Client: The target is a polyhydroxyalkanoic acid system protein from Planctomycetia: MKEKPLNPLEVRLPHNLGVDGAHQKIDAAITRARAQYEPQVGPIHANWDTEDQLSVQFSAMGMQFKSAVEVLPTELVIQIELPAMASMFAGKIREGIEQQVGALIKA

The starting design is a 76-residue minibinder: MSAEEFVKETAELLDKAVKSTSPKERKVIMNKVEDAYAAWRESGEELTPEQMKILDEKMAVPLGSVINPFAFMLNN

Predicted structure:
């Protein structure tokens, strides 16, 4: 499940939506993200593998990003495989996700 | 590849990638960046804070493209 050739970046985002509430919110957001961000990042492939496990893949600037999102009752666990060069910026990526996504899920 | 060479080449390549409108061209450019990264890593040299800042500035737009899909969840 998490056995990958690269060291994935892990981000945990607290929420109080419950699994069903978070799932519904994420599903709606995926639809919006495909429409809104695909011109910038290329095709966004997001598929629920189970009710609480989401696979997300996209290319950005010619680099392939692969991630998994696990929906827990009180947090999201996001794991992102970073291409080798992008690992230099893992801290900035984590901080950006925590700040932008974390604020959104709380609000 | 030295840290200085890596930073110079990568900064130039990232500038081209940001200006490109072709996904195929961006992939070619970023493959060159990955090659330069690998070559620099073999040198064992570290980047100075000034060199790292140069790369941070060139990566600002690309990193936004990485972060924005994850920000999709609640943005209206």
């Amino acid at each position: 499940m998490k056995e990958k050739p690269l060291n994935p970046l892990e981000v945990r985002l607290p929420h109080n939506l419950g699994v069903d509430g978070a799932h519904q919110k994420i599903d709606a957001a995926i639809t919006r993200a495909r429409a809104q961000y695909e011109p910038q990042v290329g095709p966004i492939h997001a598929n629920w593998d189970t009710e609480d496990q989401l696979s997300v893949q996209f290319s950005a600037m010619g680099m392939q990003f692969k991630s998994a999102v696990e929906v827990l009752p009180t947090e999201l666990v996001i794991q992102i495989e970073l291409p080798a060069m992008a690992s230099m910026f893992a801290g900035k990526i984590r901080e950006g996700i925590e700040q932008q996504v974390g604020a959104l899920i709380k609000a | 590849m030295s840290a200085e060479e890596f930073v110079k080449e990568t900064a130039e390549l990232l500038d081209k990638a940001v200006k490109s409108t072709s996904p195929k061209e961006r992939k070619v450019i970023m493959n060159k960046v990955e090659d330069a990264y690998a070559a620099w890593r073999e040198s064992g040299e570290e980047l100075t804070p000034e060199q790292m800042k140069i790369l941070d500035e060139k990566m600002a737009v690309p990193l936004g493209s990485v972060i924005n899909p994850f920000a999709f969840m609640l943005n209206n």

What does the site look like?

Consultant: It is largely hydrophobic. Binder helix 2 lies against target M61, M63 and M85, while helix 3 runs from target M88 and F89 past F58 and I93 toward A29 and L104. All structures and binding effects here are computed predictions, not experimental findings.

Client: What does the first step, P69F, do?

Consultant: It is predicted to boost binding greatly. The proline in helix 3 only grazes target F58, whereas phenylalanine settles against target I44, V56 and F58. It probably fills a hydrophobic hollow, and removing proline may also steady the helix. The swap is kept.

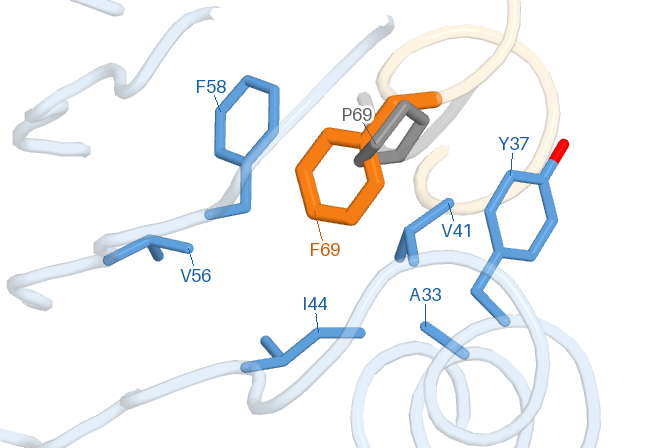
P69F near target I44, V56 and F58, with the old side chain gray, the new one orange and target residues blue. Each close-up shows one of several predicted models, with close polar atoms joined by dashes; the description keeps to bonds found in a majority of the models.

Client: And F69Y at the same position?

Consultant: That is predicted to be harmful. Tyrosine still meets target I44 and F58 but loses V56, suggesting that its hydroxyl fits poorly among these nonpolar side chains. The binder keeps F69.

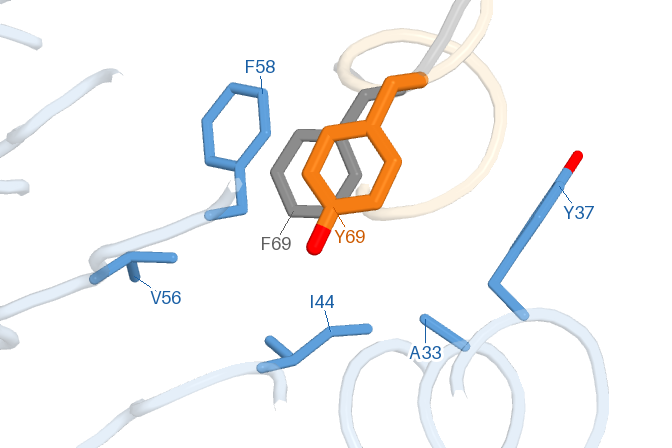
F69Y beside target I44, V56 and F58.

Client: How does L63F fare?

Consultant: It is predicted to diminish binding sharply, so leucine stays. Either side chain touches target F89, K92 and I93, but with phenylalanine, binder I67, one turn along helix 3, loses target I93 and I97. The bulkier ring may prop the helix away.

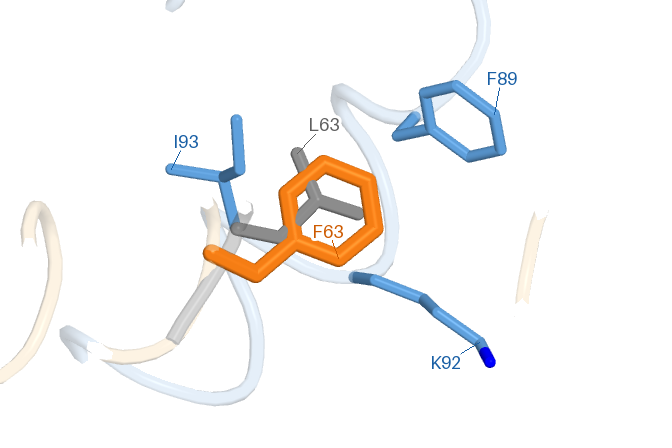
L63F with target F89, K92 and I93.

Client: What about Y37I+L55Y+F70Y?

Consultant: The set is predicted to be very harmful and is dropped. Beforehand, binder Y37 and L55 rest around target M85, and binder F70 sits among target F58, I78, I80 and I97. The variant cannot be placed reliably on the target, so contacts cannot show which swap is responsible.

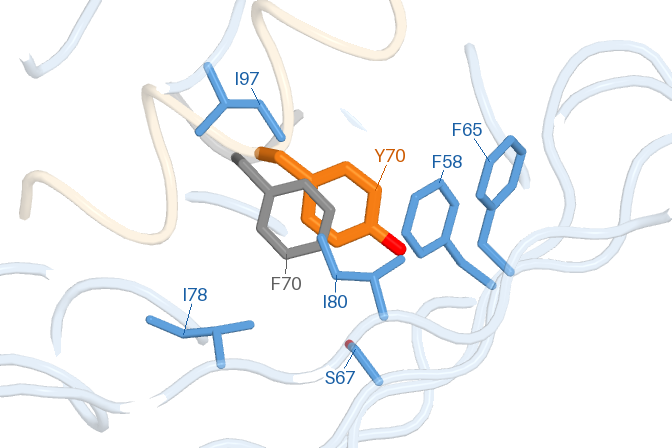
F70Y amid target F58, I78, I80 and I97.

Client: What happens with F72V?

Consultant: This swap is predicted to boost binding, and it joins P69F in the best design so far. The phenylalanine, late in helix 3, spreads over target R32, A33, Q36 and Y37, while valine touches just A33 and Y37. A smaller side chain may let its neighbors seat better, since binder F70, M73 and L74 now reach target S67, V56 and I26, respectively.

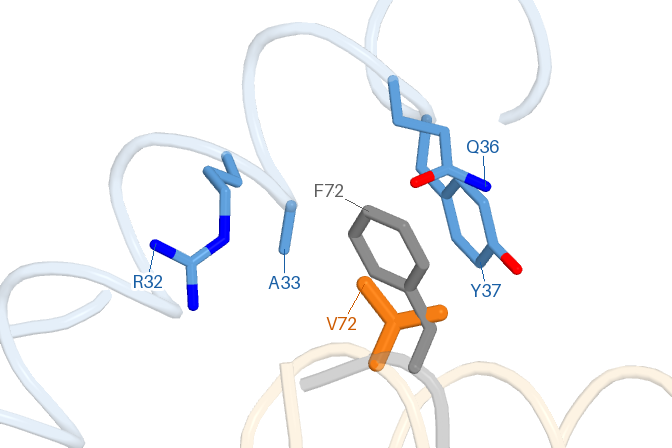
F72V against target R32, A33, Q36 and Y37.

Client: And R26K+K27S+E34F, in helix 2?

Consultant: Together they are predicted to diminish binding greatly, and none is kept. Lysine hardly reaches target M61, where arginine rested, and serine makes no lasting contact. Phenylalanine meets target M63 and M85 but cannot supply glutamate's hydrogen bond to the M85 backbone. Any of these changes could contribute.

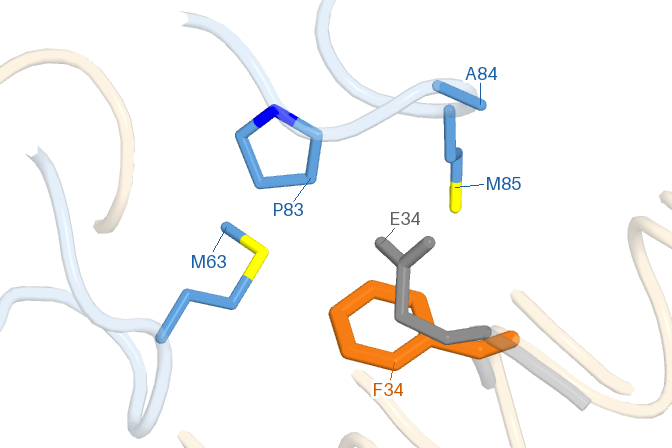
E34F near target M63, P83, A84 and M85.

Client: What does V66L do?

Consultant: It is predicted to be very harmful, so valine remains. In mid-helix 3, valine touches target F65, and leucine adds target F58 and I93. However, binder F70, V72 and M73 lose target S67, A33 and V56, respectively. Extra bulk here seems to displace the rest of the helix.

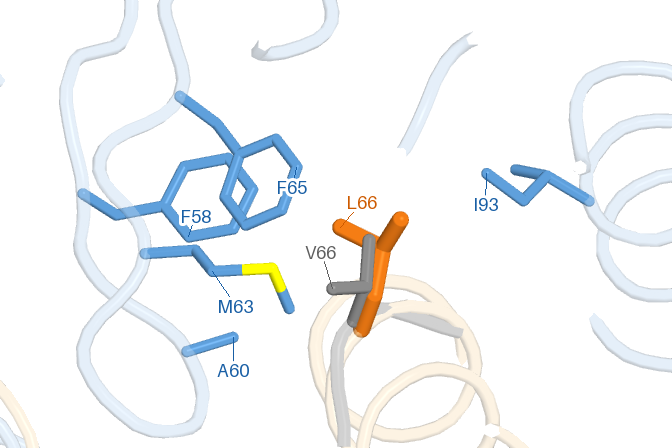
V66L among target F58, F65 and I93.

Client: How about V33D+M59L+M73L?

Consultant: This step is predicted to diminish binding severely and is discarded. Aspartate keeps valine's contact with target M85 and adds a hydrogen bond to its backbone. Binder L59 adds target M63, and position 73 shifts from target V56 to I26, A29 and I30. Burying a charge may be costly, as may binder F70's loss of target F58, but no swap is isolated.

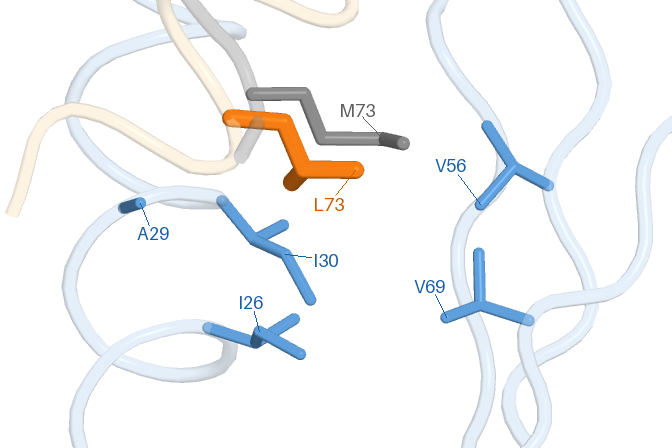
M73L with target I26, A29, I30 and V56.

Client: And N75R, near the binder's C-terminus?

Consultant: Arginine is predicted to be harmful there. Asparagine only brushes target K25, Q100, V101 and L104, while the new residue leans on L104 and makes a backbone hydrogen bond to target R32. Binder N76 loses its own bond to R32, though, and binder L74 leaves target I26, which may outweigh the gains. Asparagine stays.

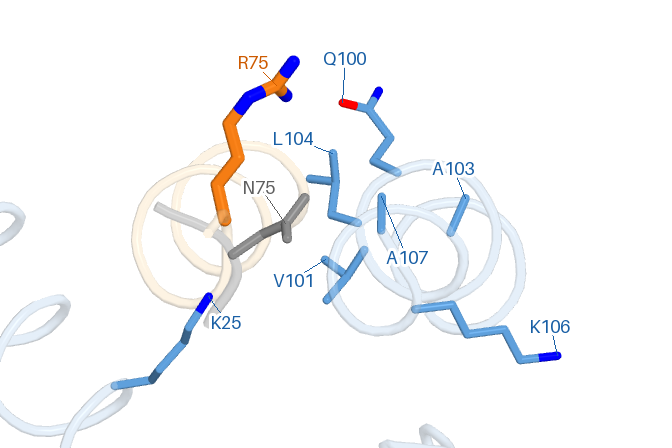
N75R near target K25, Q100, V101 and L104.

Client: What comes of M73D?

Consultant: It is predicted to diminish binding greatly and is set aside. Methionine reaches from helix 3 to target V56, whereas aspartate merely skims the target helix around A29 and I30. A short, charged side chain probably suits this greasy spot poorly.

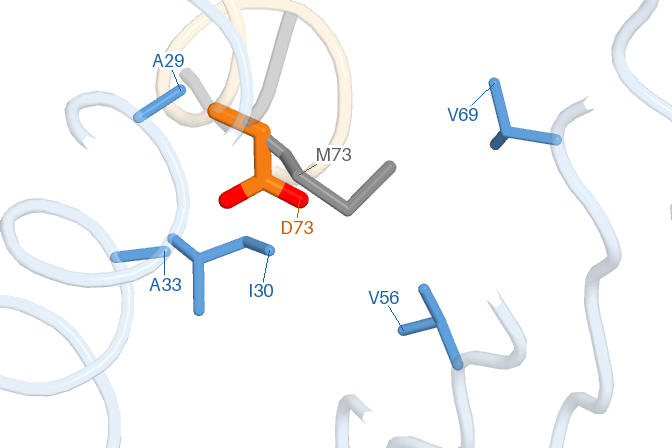
M73D beside target A29, I30, A33 and V56.

Client: And M73Q?

Consultant: Glutamine is also predicted to be very harmful. It touches target A33 instead of V56, while binder V72 loses target A33 and binder L74 loses target I78. Since glutamine is neutral, charge alone seems not to explain this position's sensitivity. Methionine is retained.

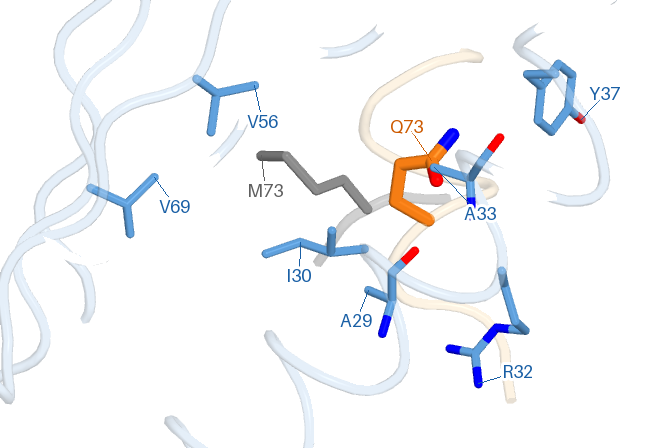
M73Q with target A33, Y37 and V56.

Client: What does F69E do?

Consultant: It is predicted to diminish binding, so phenylalanine stays. Glutamate keeps target F58 and picks up V41, but gives up I44 and V56. As with tyrosine, a more polar side chain loses target V56, which suggests a preference for the nonpolar ring.

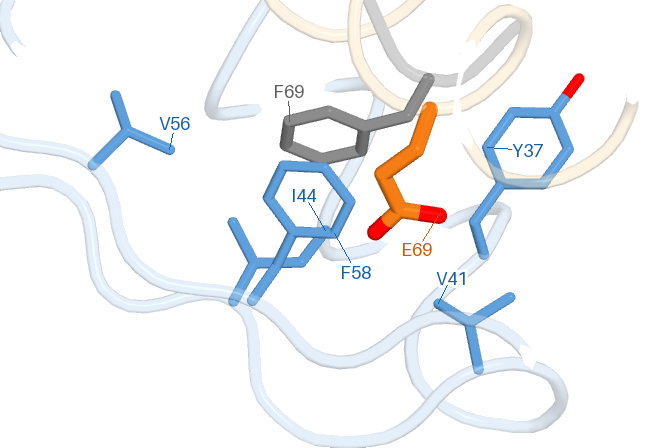
F69E near target V41, I44, V56 and F58.

Client: How does M59F+V66G+M73P turn out?

Consultant: The combination is predicted to be highly harmful and is not carried forward. The original residues touch target M85, F89, F65 and V56, but the variant has no dependable bound arrangement to compare. Glycine and proline both tend to destabilize helices, so helix 3 may suffer.

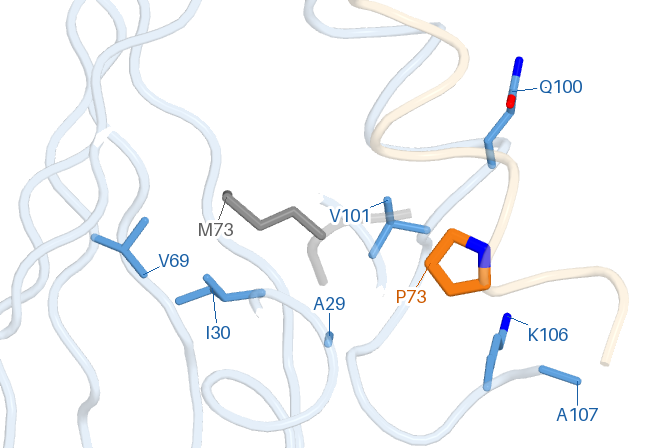
M73P, with the variant laid onto the earlier design's pose, near target A29, I30 and V101.

Client: What about A71D?

Consultant: It is predicted to be harmless, leaving binding about the same. Alanine in helix 3 lightly touches target Q100 and V101, and aspartate meets them more fully without evident benefit. The best design so far keeps alanine.

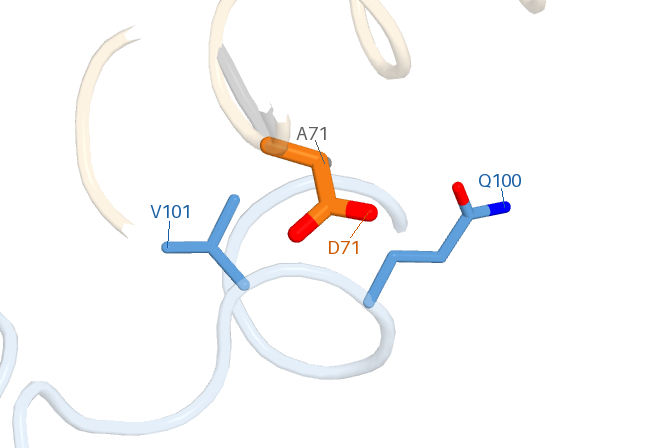
A71D beside target Q100 and V101.

Client: And R26A?

Consultant: That swap is predicted to diminish binding. Arginine lies against target M61, while alanine only grazes target G62. The long side chain probably helps cover the methionine, and it is retained.

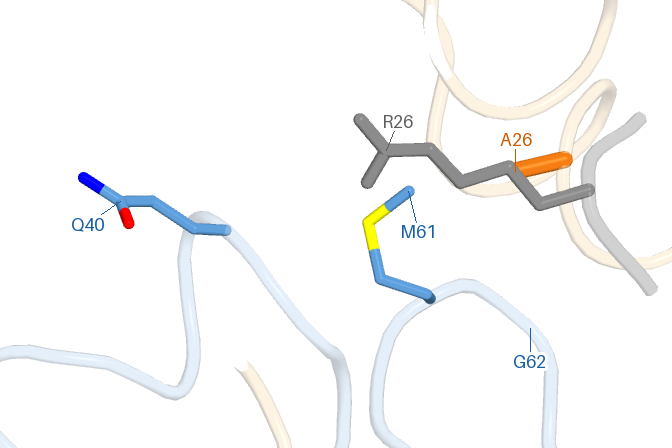
R26A near target M61 and G62.

Client: What happens with Y37T+F70W+A71H?

Consultant: These are predicted to be helpful together, and all enter the best design so far. Tryptophan keeps phenylalanine's contacts with target F58, S67, I80 and I97 and extends to V69 and I78. Threonine retains target A84 but releases M85 and M88, histidine rests on target Q100, and binder E34 gains contact with target P83 and A84. Fuller filling of the pocket is a plausible reason, but the credit belongs to the set.

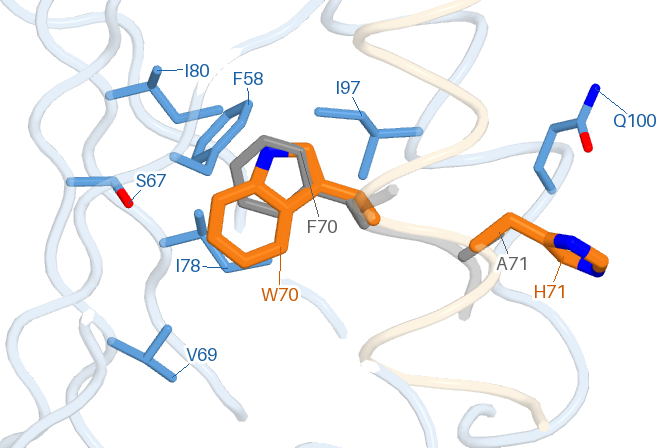
F70W+A71H with target F58, V69, I78, I80, I97 and Q100.

Client: How does M59I fare?

Consultant: It is predicted to diminish binding strongly, so methionine stays. From helix 3, methionine spans target M85 and F89, while isoleucine reaches only F89, and binder L63 loses target K92. A shorter, branched side chain apparently cannot bridge the same gap.

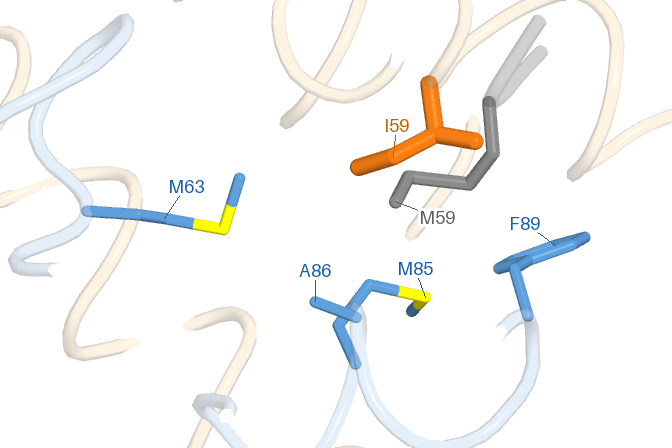
M59I near target M85 and F89.

Client: And K27Y?

Consultant: Binding is predicted to be essentially unchanged. Lysine and tyrosine both reach target Q64 from helix 2, suggesting a tolerant position. Lysine is kept.

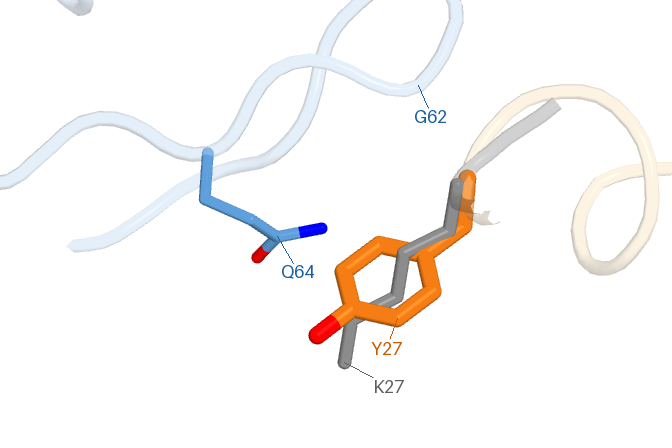
K27Y beside target G62 and Q64.

Client: Which design is best overall?

Consultant: The one carrying Y37T+P69F+F70W+A71H+F72V, which is predicted to bind far better than the start, with a confidently modelled interface: MSAEEFVKETAELLDKAVKSTSPKERKVIMNKVEDATAAWRESGEELTPEQMKILDEKMAVPLGSVINFWHVMLNN

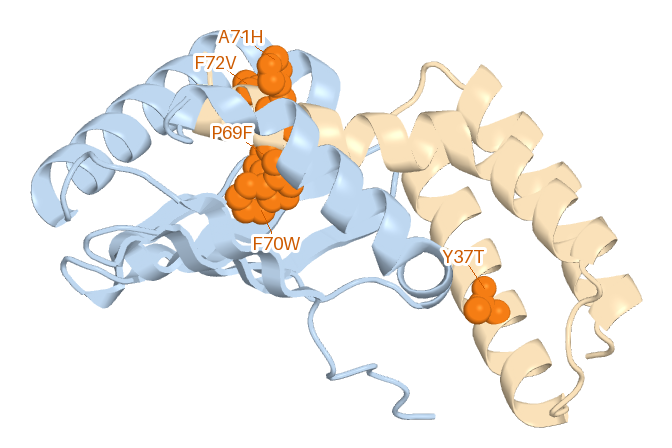
The final complex, with the target pale blue, the binder pale orange and side chains that differ from the start as orange spheres.

Client: So what does this target want from a binder?

Consultant: The predictions favor a closely fitted hydrophobic face on helix 3. The clearest gain is phenylalanine at binder position 69, against target I44, V56 and F58. Tryptophan at 70 suits the pocket by target I78 and I80, though it is supported only alongside T37 and H71. Around these rings, the favored binder residues are leucine at 63, compact valines at 66 and 72, and flexible methionines at 59 and 73. On helix 2, the predictions favor keeping R26 against target M61 and, less certainly, E34 bonded to the target backbone. Binder positions 27 and 71 appear more forgiving.

They argue against extra bulk at 63 or 66, polar replacements at 69 or 73, isoleucine at 59, arginine at 75 and, probably, helix-breaking residues in helix 3. A swap that adds contacts can still be predicted to weaken binding when its neighbors lose theirs.